The target is the spindle assembly checkpoint component MAD1 from Nematocida, possibly a single domain of it.

Target sequence: MDRREIDELNKKMSSTIDLVGNIFGYEVKLIGNNRLAIRSLYAFDEDDVFIITVTKNGMQLDMNDYLKKFEKERKLYLDGAKSLGAFLSAVTLSLFEKNTFQ

Starting binder: SPGNVALARRLAREQDDPDSKLAFETAAEVLDRARDPAISREAARLFRKARAAAEELKQAPPGDWQRRSQSQFYIGKSIKLLGELRAELN

Predicted starting complex, target first:
Amino acid sequence: MDRREIDELNKKMSSTIDLVGNIFGYEVKLIGNNRLAIRSLYAFDEDDVFIITVTKNGMQLDMNDYLKKFEKERKLYLDGAKSLGAFLSAVTLSLFEKNTFQ
Amino acid sequence: SPGNVALARRLAREQDDPDSKLAFETAAEVLDRARDPAISREAARLFRKARAAAEELKQAPPGDWQRRSQSQFYIGKSIKLLGELRAELN
């Protein structure tokens, strides 16, 4: 595979990641070796980001300062329902409710 | 900074969007009245965020509803946080 083909593949991959992120309302970036920074499109500050560490044992959300802000959503959707997808959706809805209806 | 206050007031006058106008007017008030450097720094930060969001709103095509909604969300959040800073001034 030559440089031109590699560059074109990388552009397609980046565009696909961006489209999927926009569909679900999250920006996703790979940081470091096996960590993802995921951020709601409605998060306000640059540090309002969740960090996922991916290992052979699975994915784990790092308990950072931002994740600590969502205790209710963690209890309902991570601890209770055991669904990252439900949790991330609930976060975005919470961000909308705090900004739009209050 | 007197320069930031004047800029915020000028930008507010130039806005057609009511929320952008309110964000810049509120920023100007906080920047003009703040004595605490921490409040001044935060107001300047929020003003920069509101400016970026207002510019993004102007650039978003009318049919790009998601990009426009996101910009409007950031403007609204800036207004709310600037209002909280204003309340700290008594």
């Amino acid at each position: 595979m030559d440089r031109r083909e590699i560059d074109e593949l990388n552009k397609k991959m980046s565009s696909t990641i961006d489209l999927v992120g926009n569909i679900f309302g999250y920006e996703v970036k790979l940081i470091g070796n096996n960590r993802l920074a995921i951020r709601s499109l409605y998060a306000f500050d640059e540090d309002d980001v969740f960090i996922i560490t991916v290992t052979k044992n699975g994915m784990q959300l790092d308990m950072n300062d931002y994740l600590k802000k969502f205790e209710k959503e963690r209890k309902l959707y991570l601890d209770g329902a055991k669904s990252l997808g439900a949790f991330l959706s609930a976060v975005t809805l919470s961000l909308f409710e705090k900004n739009t209806f209050q | 900074s007197p320069g930031n206050v004047a800029l915020a007031r000028r930008l507010a006058r130039e806005q057609d969007d009511p929320d952008s106008k309110l964000a810049f007017e509120t920023a100007a008030e906080v920047l003009d009245r703040a004595r605490d450097p921490a409040i001044s720094r935060e107001a300047a930060r929020l003003f920069r965020k509101a400016r970026a969001a207002a510019e993004e709103l102007k650039q978003a095509p009318p049919g790009d509803w998601q990009r426009r909604s996101q910009s409007q969300f950031y403007i609204g959040k800036s207004i709310k946080l600037l209002g909280e800073l204003r309340a700290e001034l008594n």

All structures and outcomes here are computed, not measured, and real binding may differ.

Introducing Tyr74Phe into the binder's fourth helix raises its predicted affinity. The tyrosine lies against the target's Tyr42 and hydrogen bonds to the backbone of Leu41 and Ala43. Phenylalanine gives up those bonds but spreads its contact across Tyr42, Ala43 and Phe44, suggesting that this loop suits a nonpolar ring better than a hydroxyl. This variant becomes the reference.

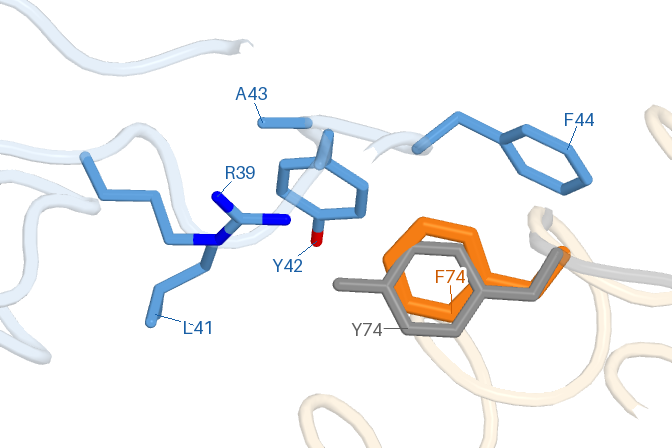
Tyr74Phe beside the target's Leu41 to Phe44, with the old side chain gray, the new one orange and target residues blue. Here and below, any dashes link polar atoms that lie close in one sampled model; the text follows the consensus of the predictions, so the two can differ.

Phe73Leu, on the same helix, leaves modelled binding about as it is. Leucine still meets the target's Tyr42, Phe96 and Asn99 but no longer reaches Leu95, and the backbone of binder Lys77 loses its hydrogen bond to Asn99. An aromatic ring seems dispensable here. The reference stays.

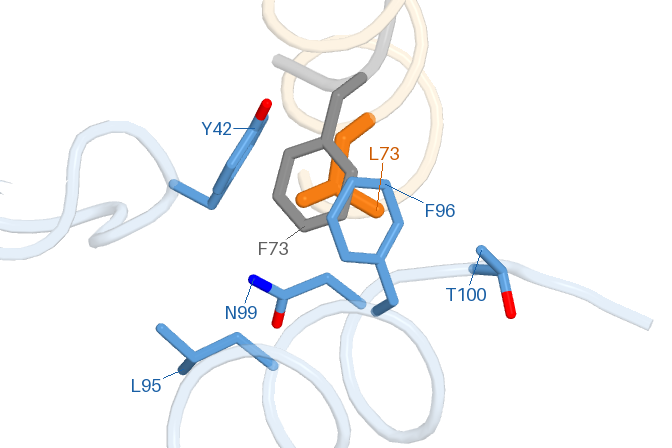
Phe73Leu among the target's Tyr42, Leu95, Phe96 and Asn99.

Gln70Val with Lys80Asn, both in helix 4, is predicted to be favorable. Valine drops the glutamine's hydrogen bond to the target's Leu41 backbone but keeps contact with Leu41 and Tyr42, plausible partners for a small hydrophobic group. Asn80 stays against the target's Gln102 and adds a hydrogen bond to Asn99. Elsewhere, binder Ser69 bonds to the target's Tyr42 and binder Gln66 reaches Leu41, while the Lys77 backbone bond is lost. Either swap could be responsible, and both enter the reference.

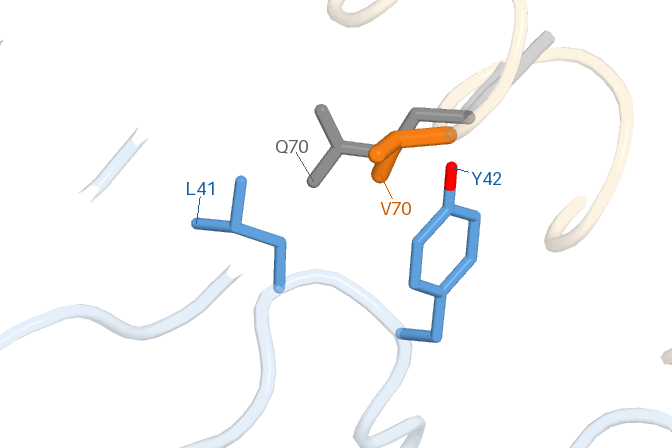
Gln70Val next to the target's Leu41 and Tyr42.

Given Gln66Leu, Val70Ile, Phe73Met and Asn80Ser, the model expects diminished binding. Leu66 cannot make the glutamine's hydrogen bond to the target's Asn22 backbone, and Ser80 loses the bond to Asn99 and only grazes Gln102. Ile70 keeps the valine's partners, while Met73 misses the target's Leu95. Binder Ser69 loses its bond to Tyr42, and binder Lys49 sits near the target's like-charged Arg39. These changes may outweigh a new bond from binder Lys77 to Asn99. The swaps are dropped.

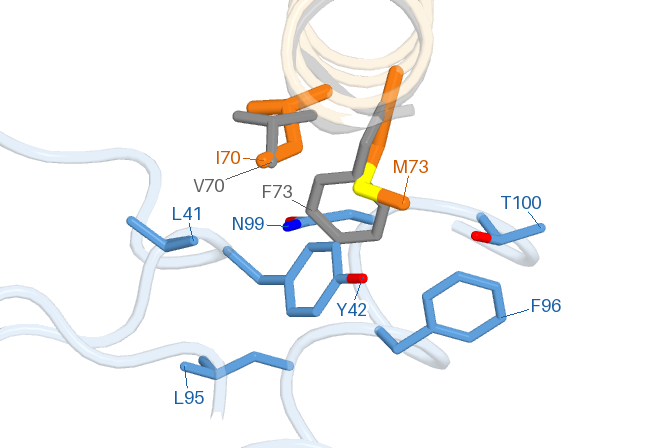
Phe73Met and Val70Ile near the target's Leu41, Tyr42, Phe96 and Asn99.

For the Phe73Val variant, the predicted strength of binding holds about level. Valine trades the target's Leu95 for Thr100 and keeps Tyr42, Phe96 and Asn99. Binder Ser69 settles against Tyr42, and binder Asn80 bonds to the target's Lys98 backbone, perhaps compensating for the smaller side chain. The reference keeps phenylalanine.

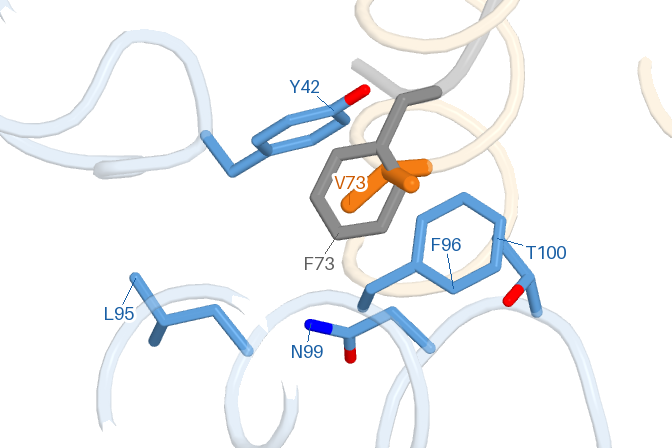
Phe73Val with the target's Tyr42, Leu95, Phe96, Asn99 and Thr100.

The variant with Lys49Arg in helix 3 and Ser69Val in helix 4 is predicted to associate far less readily than the reference. Like lysine, arginine rests against the target's Phe44 and bonds to its backbone. Val69 has no hydroxyl to bond with the target's Tyr42 and makes only marginal contact, while the binder's Lys77 backbone regains its bond to Asn99. The missing serine bond may matter, but the contacts hardly explain so large a drop. Neither swap is kept.

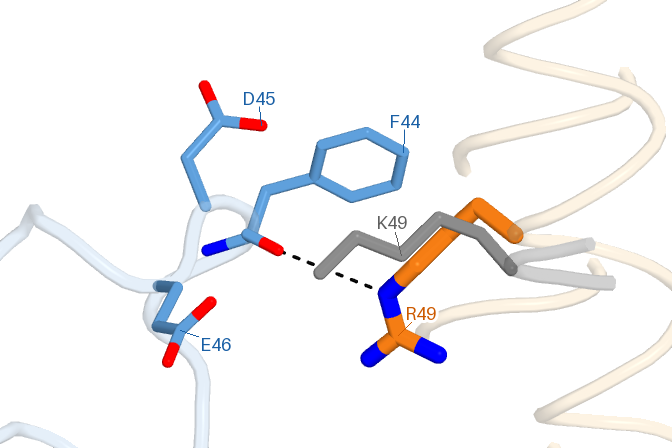
Lys49Arg beside the target's Phe44, Asp45 and Glu46.

Introducing Gly76Gln into helix 4 raises the binder's predicted affinity. Glycine scarcely reaches the target's Asn99, whereas glutamine lies against it, and the backbones of binder Phe73 and Lys77 both gain hydrogen bonds to that residue. The added side chain probably fills a gap and helps seat the target's C-terminal tail. Gln76 joins the reference.

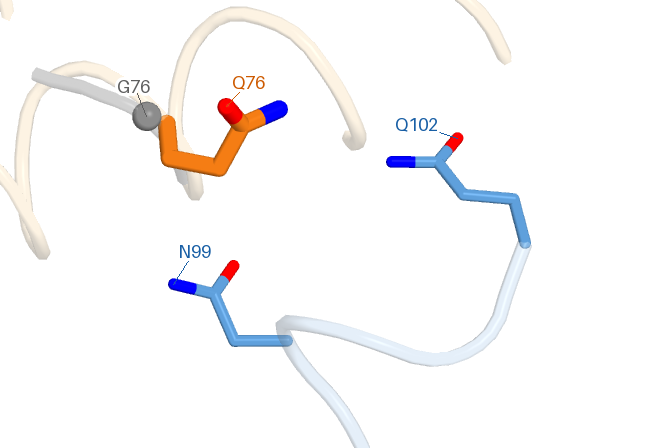
Gly76Gln near the target's Asn99 and Gln102.

Lys49Val with Lys77Met greatly weakens modelled binding, and the binder can no longer be placed reliably. In the reference, both lysines touch the target's Phe44; Lys49 also bonds to its backbone, and Lys77 engages Asn99. A lysine offers a greasy stem and a charged, hydrogen-bonding tip, and both replacements lack the tip, though their effects cannot be separated. The lysines stay.

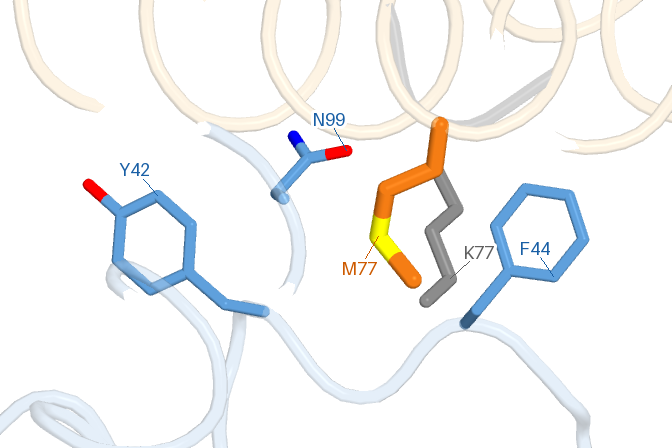
Lys77Met, laid onto the earlier design's pose, with the target's Tyr42, Phe44 and Asn99.

Gln66Asn has essentially no effect on predicted binding. The shorter amide keeps the hydrogen bond to the target's Asn22 backbone and lets go of Leu41, while binder Ser69 gains contact with Tyr42. Either amide length appears to serve, and the reference is unchanged.

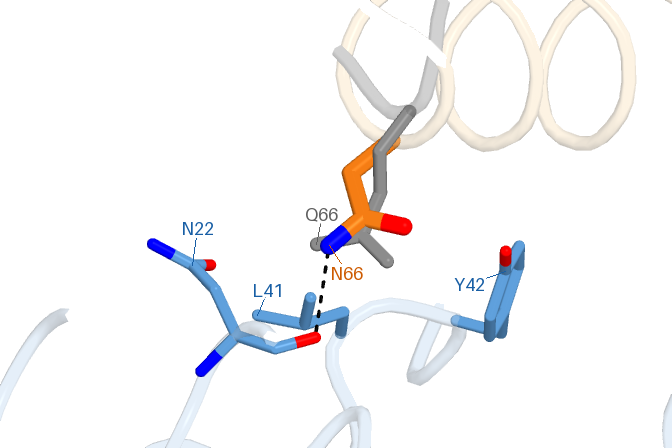
Gln66Asn near the target's Asn22, Leu41 and Tyr42.

Given Phe73Val again, now alongside Gln76, the model expects weaker binding. Valine once more exchanges the target's Leu95 for Thr100. This time, hydrogen bonds to the target's Asn99 disappear from the binder's backbone at 73 and 77 and from Asn80. The previously neutral swap seems to disturb the network that formed with Gln76, and it is set aside.

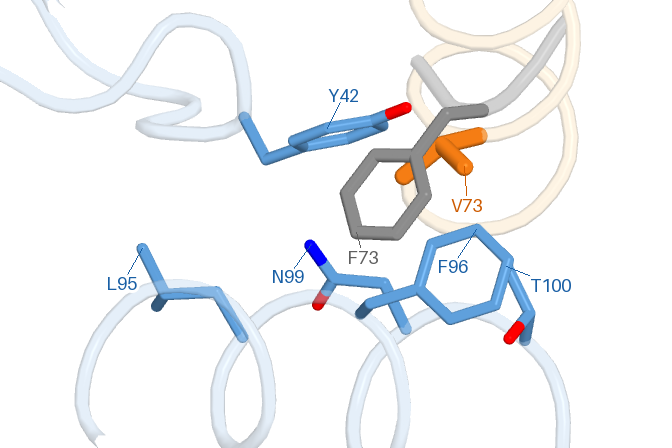
Phe73Val in the Gln76 background, with the target's Tyr42, Leu95, Phe96, Asn99 and Thr100.

For the variant combining Gln66Asn, Phe73Val, Asn80Lys and Gly83Met, all in helix 4, the predicted strength of binding grows. Asn66 bonds to both the backbone and side chain of the target's Asn22. Val73 touches Tyr42, Phe96 and Thr100, leaving Leu95 and Asn99. The restored Lys80 runs along the target's Asn99, Thr100 and Phe101 and trades asparagine's bonds to Asn99 for bonds to the backbone of Lys98 and Thr100. Binder Gln76 now meets Thr100 and Phe101 and bonds to the latter's backbone, although binder Lys77 loses a backbone bond to Asn99. Met83, like the glycine, has no lasting target contact. A more extensive hold on the tail may explain the gain, but no single swap can be credited. All four pass into the reference.

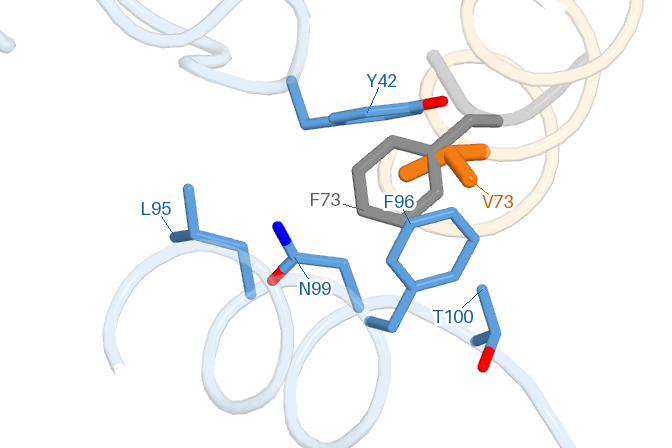
Phe73Val, one of this variant's swaps, with the target's Tyr42, Phe96, Asn99 and Thr100.

The variant carrying Arg45Ala, Lys49Ile, Lys77Gln and Ile79Thr is predicted to associate far less readily, with no dependable placement on the target. Alanine cannot form the arginine's salt bridge to the target's Asp45. Both lysines flanking the target's Phe44 are gone, and threonine offers Phe101 less nonpolar surface than isoleucine did. Any of these could contribute, and none is retained.

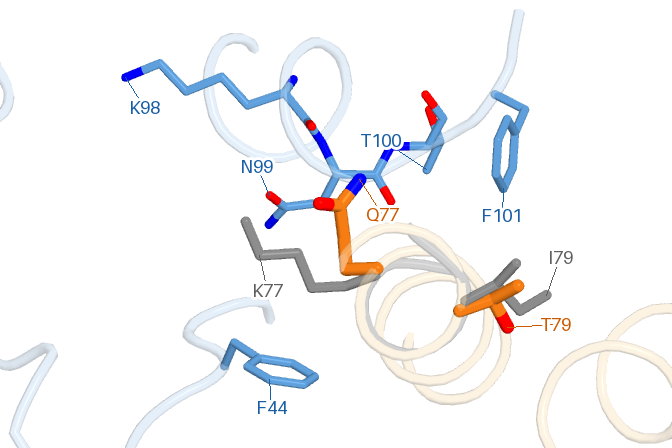
Lys77Gln and Ile79Thr, laid onto the earlier design's pose, with the target's Phe44 and Lys98 to Phe101.

Introducing Lys49Gln alone lowers the binder's predicted affinity. Glutamine still leans on the target's Phe44 but misses the hydrogen bond to its backbone. That bond probably matters, as may a positive charge near the target's acidic Asp45 and Glu46. Lys49 remains.

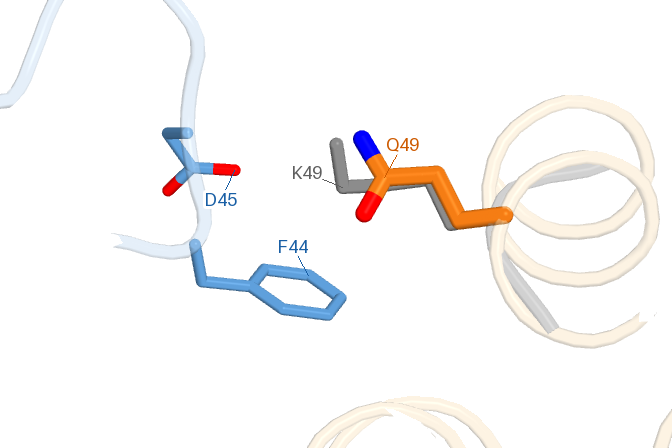
Lys49Gln beside the target's Phe44 and Asp45.

Gln76Trp sharply weakens modelled binding. Tryptophan keeps contact with the target's Thr100 and Phe101 but loses the bond to the Phe101 backbone. Binder Val73 shifts from Thr100 to Asn99, and binder Lys77 and Lys80 lose bonds to the backbone of Asn99 and Thr100, respectively. The bulky ring may push the tail out of position. The reference keeps glutamine.

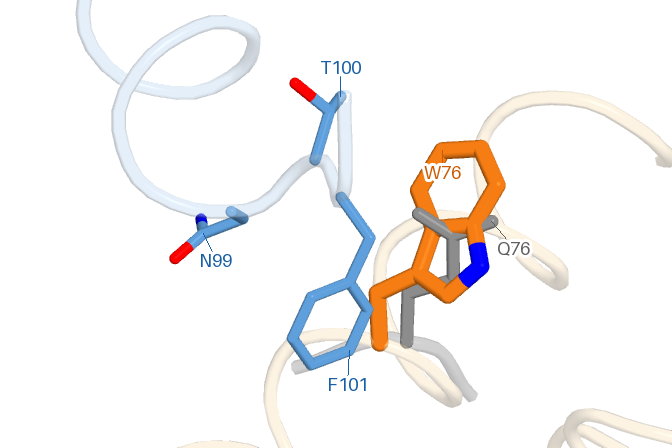
Gln76Trp against the target's Asn99, Thr100 and Phe101.

Lys77Ser is predicted to be strongly unfavorable, leaving the binder's position uncertain. The lysine spans the target's Phe44 and Asn99, hydrogen bonding to the latter through both side chain and backbone. Serine is probably too short to link these two parts of the site. The swap is discarded.

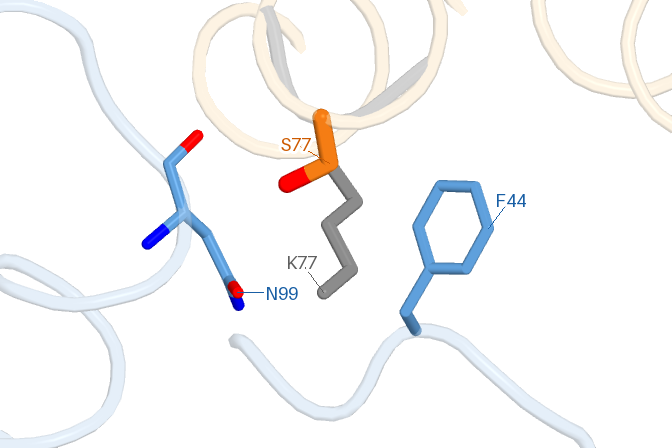
Lys77Ser, laid onto the earlier design's pose, with the target's Phe44 and Asn99.

Given Leu46Phe, Val70Thr, Phe74Met and Lys77Gln, the model expects greatly diminished binding. In helix 3, Phe46 keeps the leucine's contact with the target's Phe44. Polar Thr70 only brushes Leu41 and Tyr42, and Met74 retains Phe44 but loses Tyr42 and Ala43. Gln77 still spans Phe44 and Asn99 and bonds to the latter, but lacks the charge and the bond between backbones. Binder Asn66 also sits less closely against the target's Asn22. Thinner hydrophobic cover of the loop is one plausible cause. The reference stands.

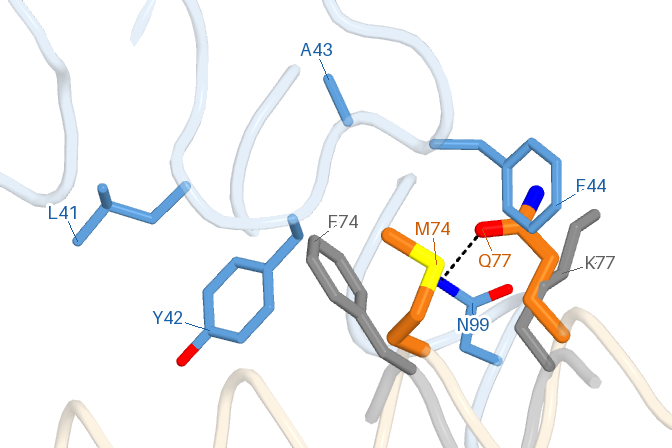
Lys77Gln and Phe74Met with the target's Leu41 to Phe44 and Asn99.

For the Lys77Tyr variant, the predicted strength of binding shrinks steeply, and no trustworthy bound arrangement emerges. A rigid ring presumably cannot reproduce the lysine's fit between the target's Phe44 and Asn99. Taken with the serine result, this suggests that shape and charge matter as well as reach. Lys77 stays.

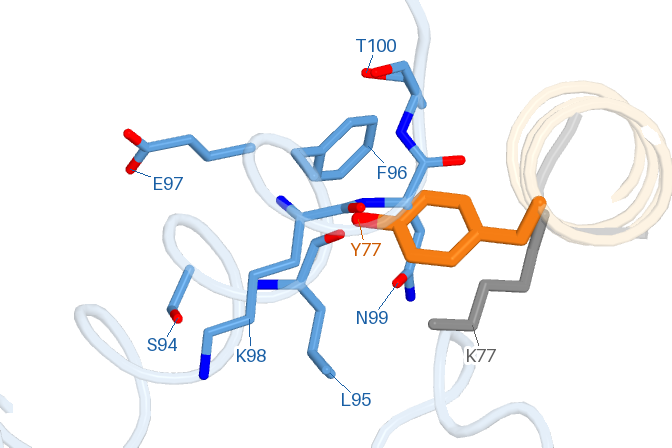
Lys77Tyr, laid onto the earlier design's pose, with the target's Ser94 to Thr100.

The variant with Asn66Tyr, Val73Gln, Gln76Met and Leu81Thr is predicted to associate far less readily than the reference. Tyr66 gains ground, bonding to the backbone of the target's Asn22 and Ile23 and reaching Gly25, Leu41 and Tyr42. However, Gln73 trades Thr100 for Asn99, Met76 keeps only nonpolar contact with Phe101, and Thr81 loses Phe44. Binder Lys77 and Lys80 also lose bonds to the target's Asn99 and Thr100. The losses around the tail and Phe44 seem to outweigh the tyrosine's wider footprint, and the swaps are dropped.

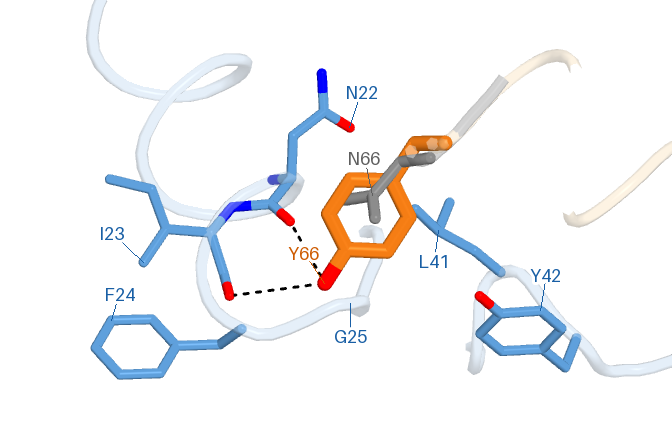
Asn66Tyr near the target's Asn22 to Gly25, Leu41 and Tyr42.

The best design overall is the standing reference, which differs from the start by Gln66Asn, Gln70Val, Phe73Val, Tyr74Phe, Gly76Gln and Gly83Met. It is predicted to bind far better than the starting binder, with a confidently modelled interface.

Final binder: SPGNVALARRLAREQDDPDSKLAFETAAEVLDRARDPAISREAARLFRKARAAAEELKQAPPGDWNRRSVSQVFIQKSIKLLMELRAELN

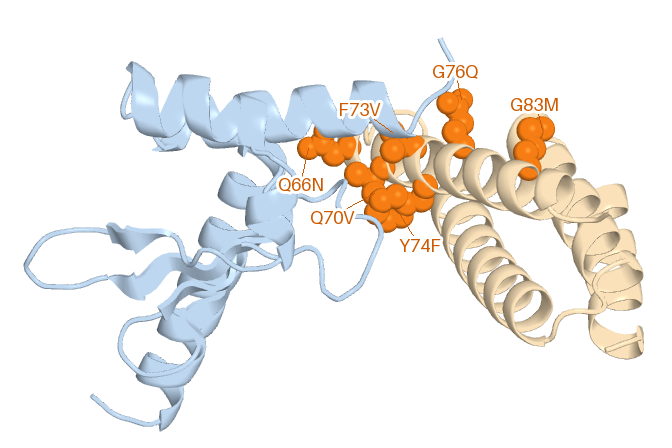
The whole final complex, with the target pale blue, the binder pale orange and side chains that differ from the start as orange spheres.

The predictions favor a binder that holds both the target's Leu41 to Asp45 loop and its C-terminal tail. Against the loop, they favor nonpolar side chains: Phe74 most clearly, with Val70, Leu46 and Leu81 around it. Polar contacts border this patch, with binder Arg45 pairing with the target's Asp45, Lys49 bonding to the Phe44 backbone, Ser69 to Tyr42, and an amide at 66 to Asn22.

Toward the tail, they favor lysine at binder position 77, bridging the target's Phe44 and Asn99, and a slender hydrogen-bonding glutamine at 76. Binder Ile79 and Lys80 add contact with the target's Phe101, and Lys80 bonds to the tail's backbone. Position 73 accepts several hydrophobic side chains, but valine's value depends on its neighbors.

The clearest things to avoid are a short or aromatic residue at 77, a bulky ring at 76, and losing the backbone bond made from 49. Every variant that replaces Lys49 or Lys77 is predicted to bind worse.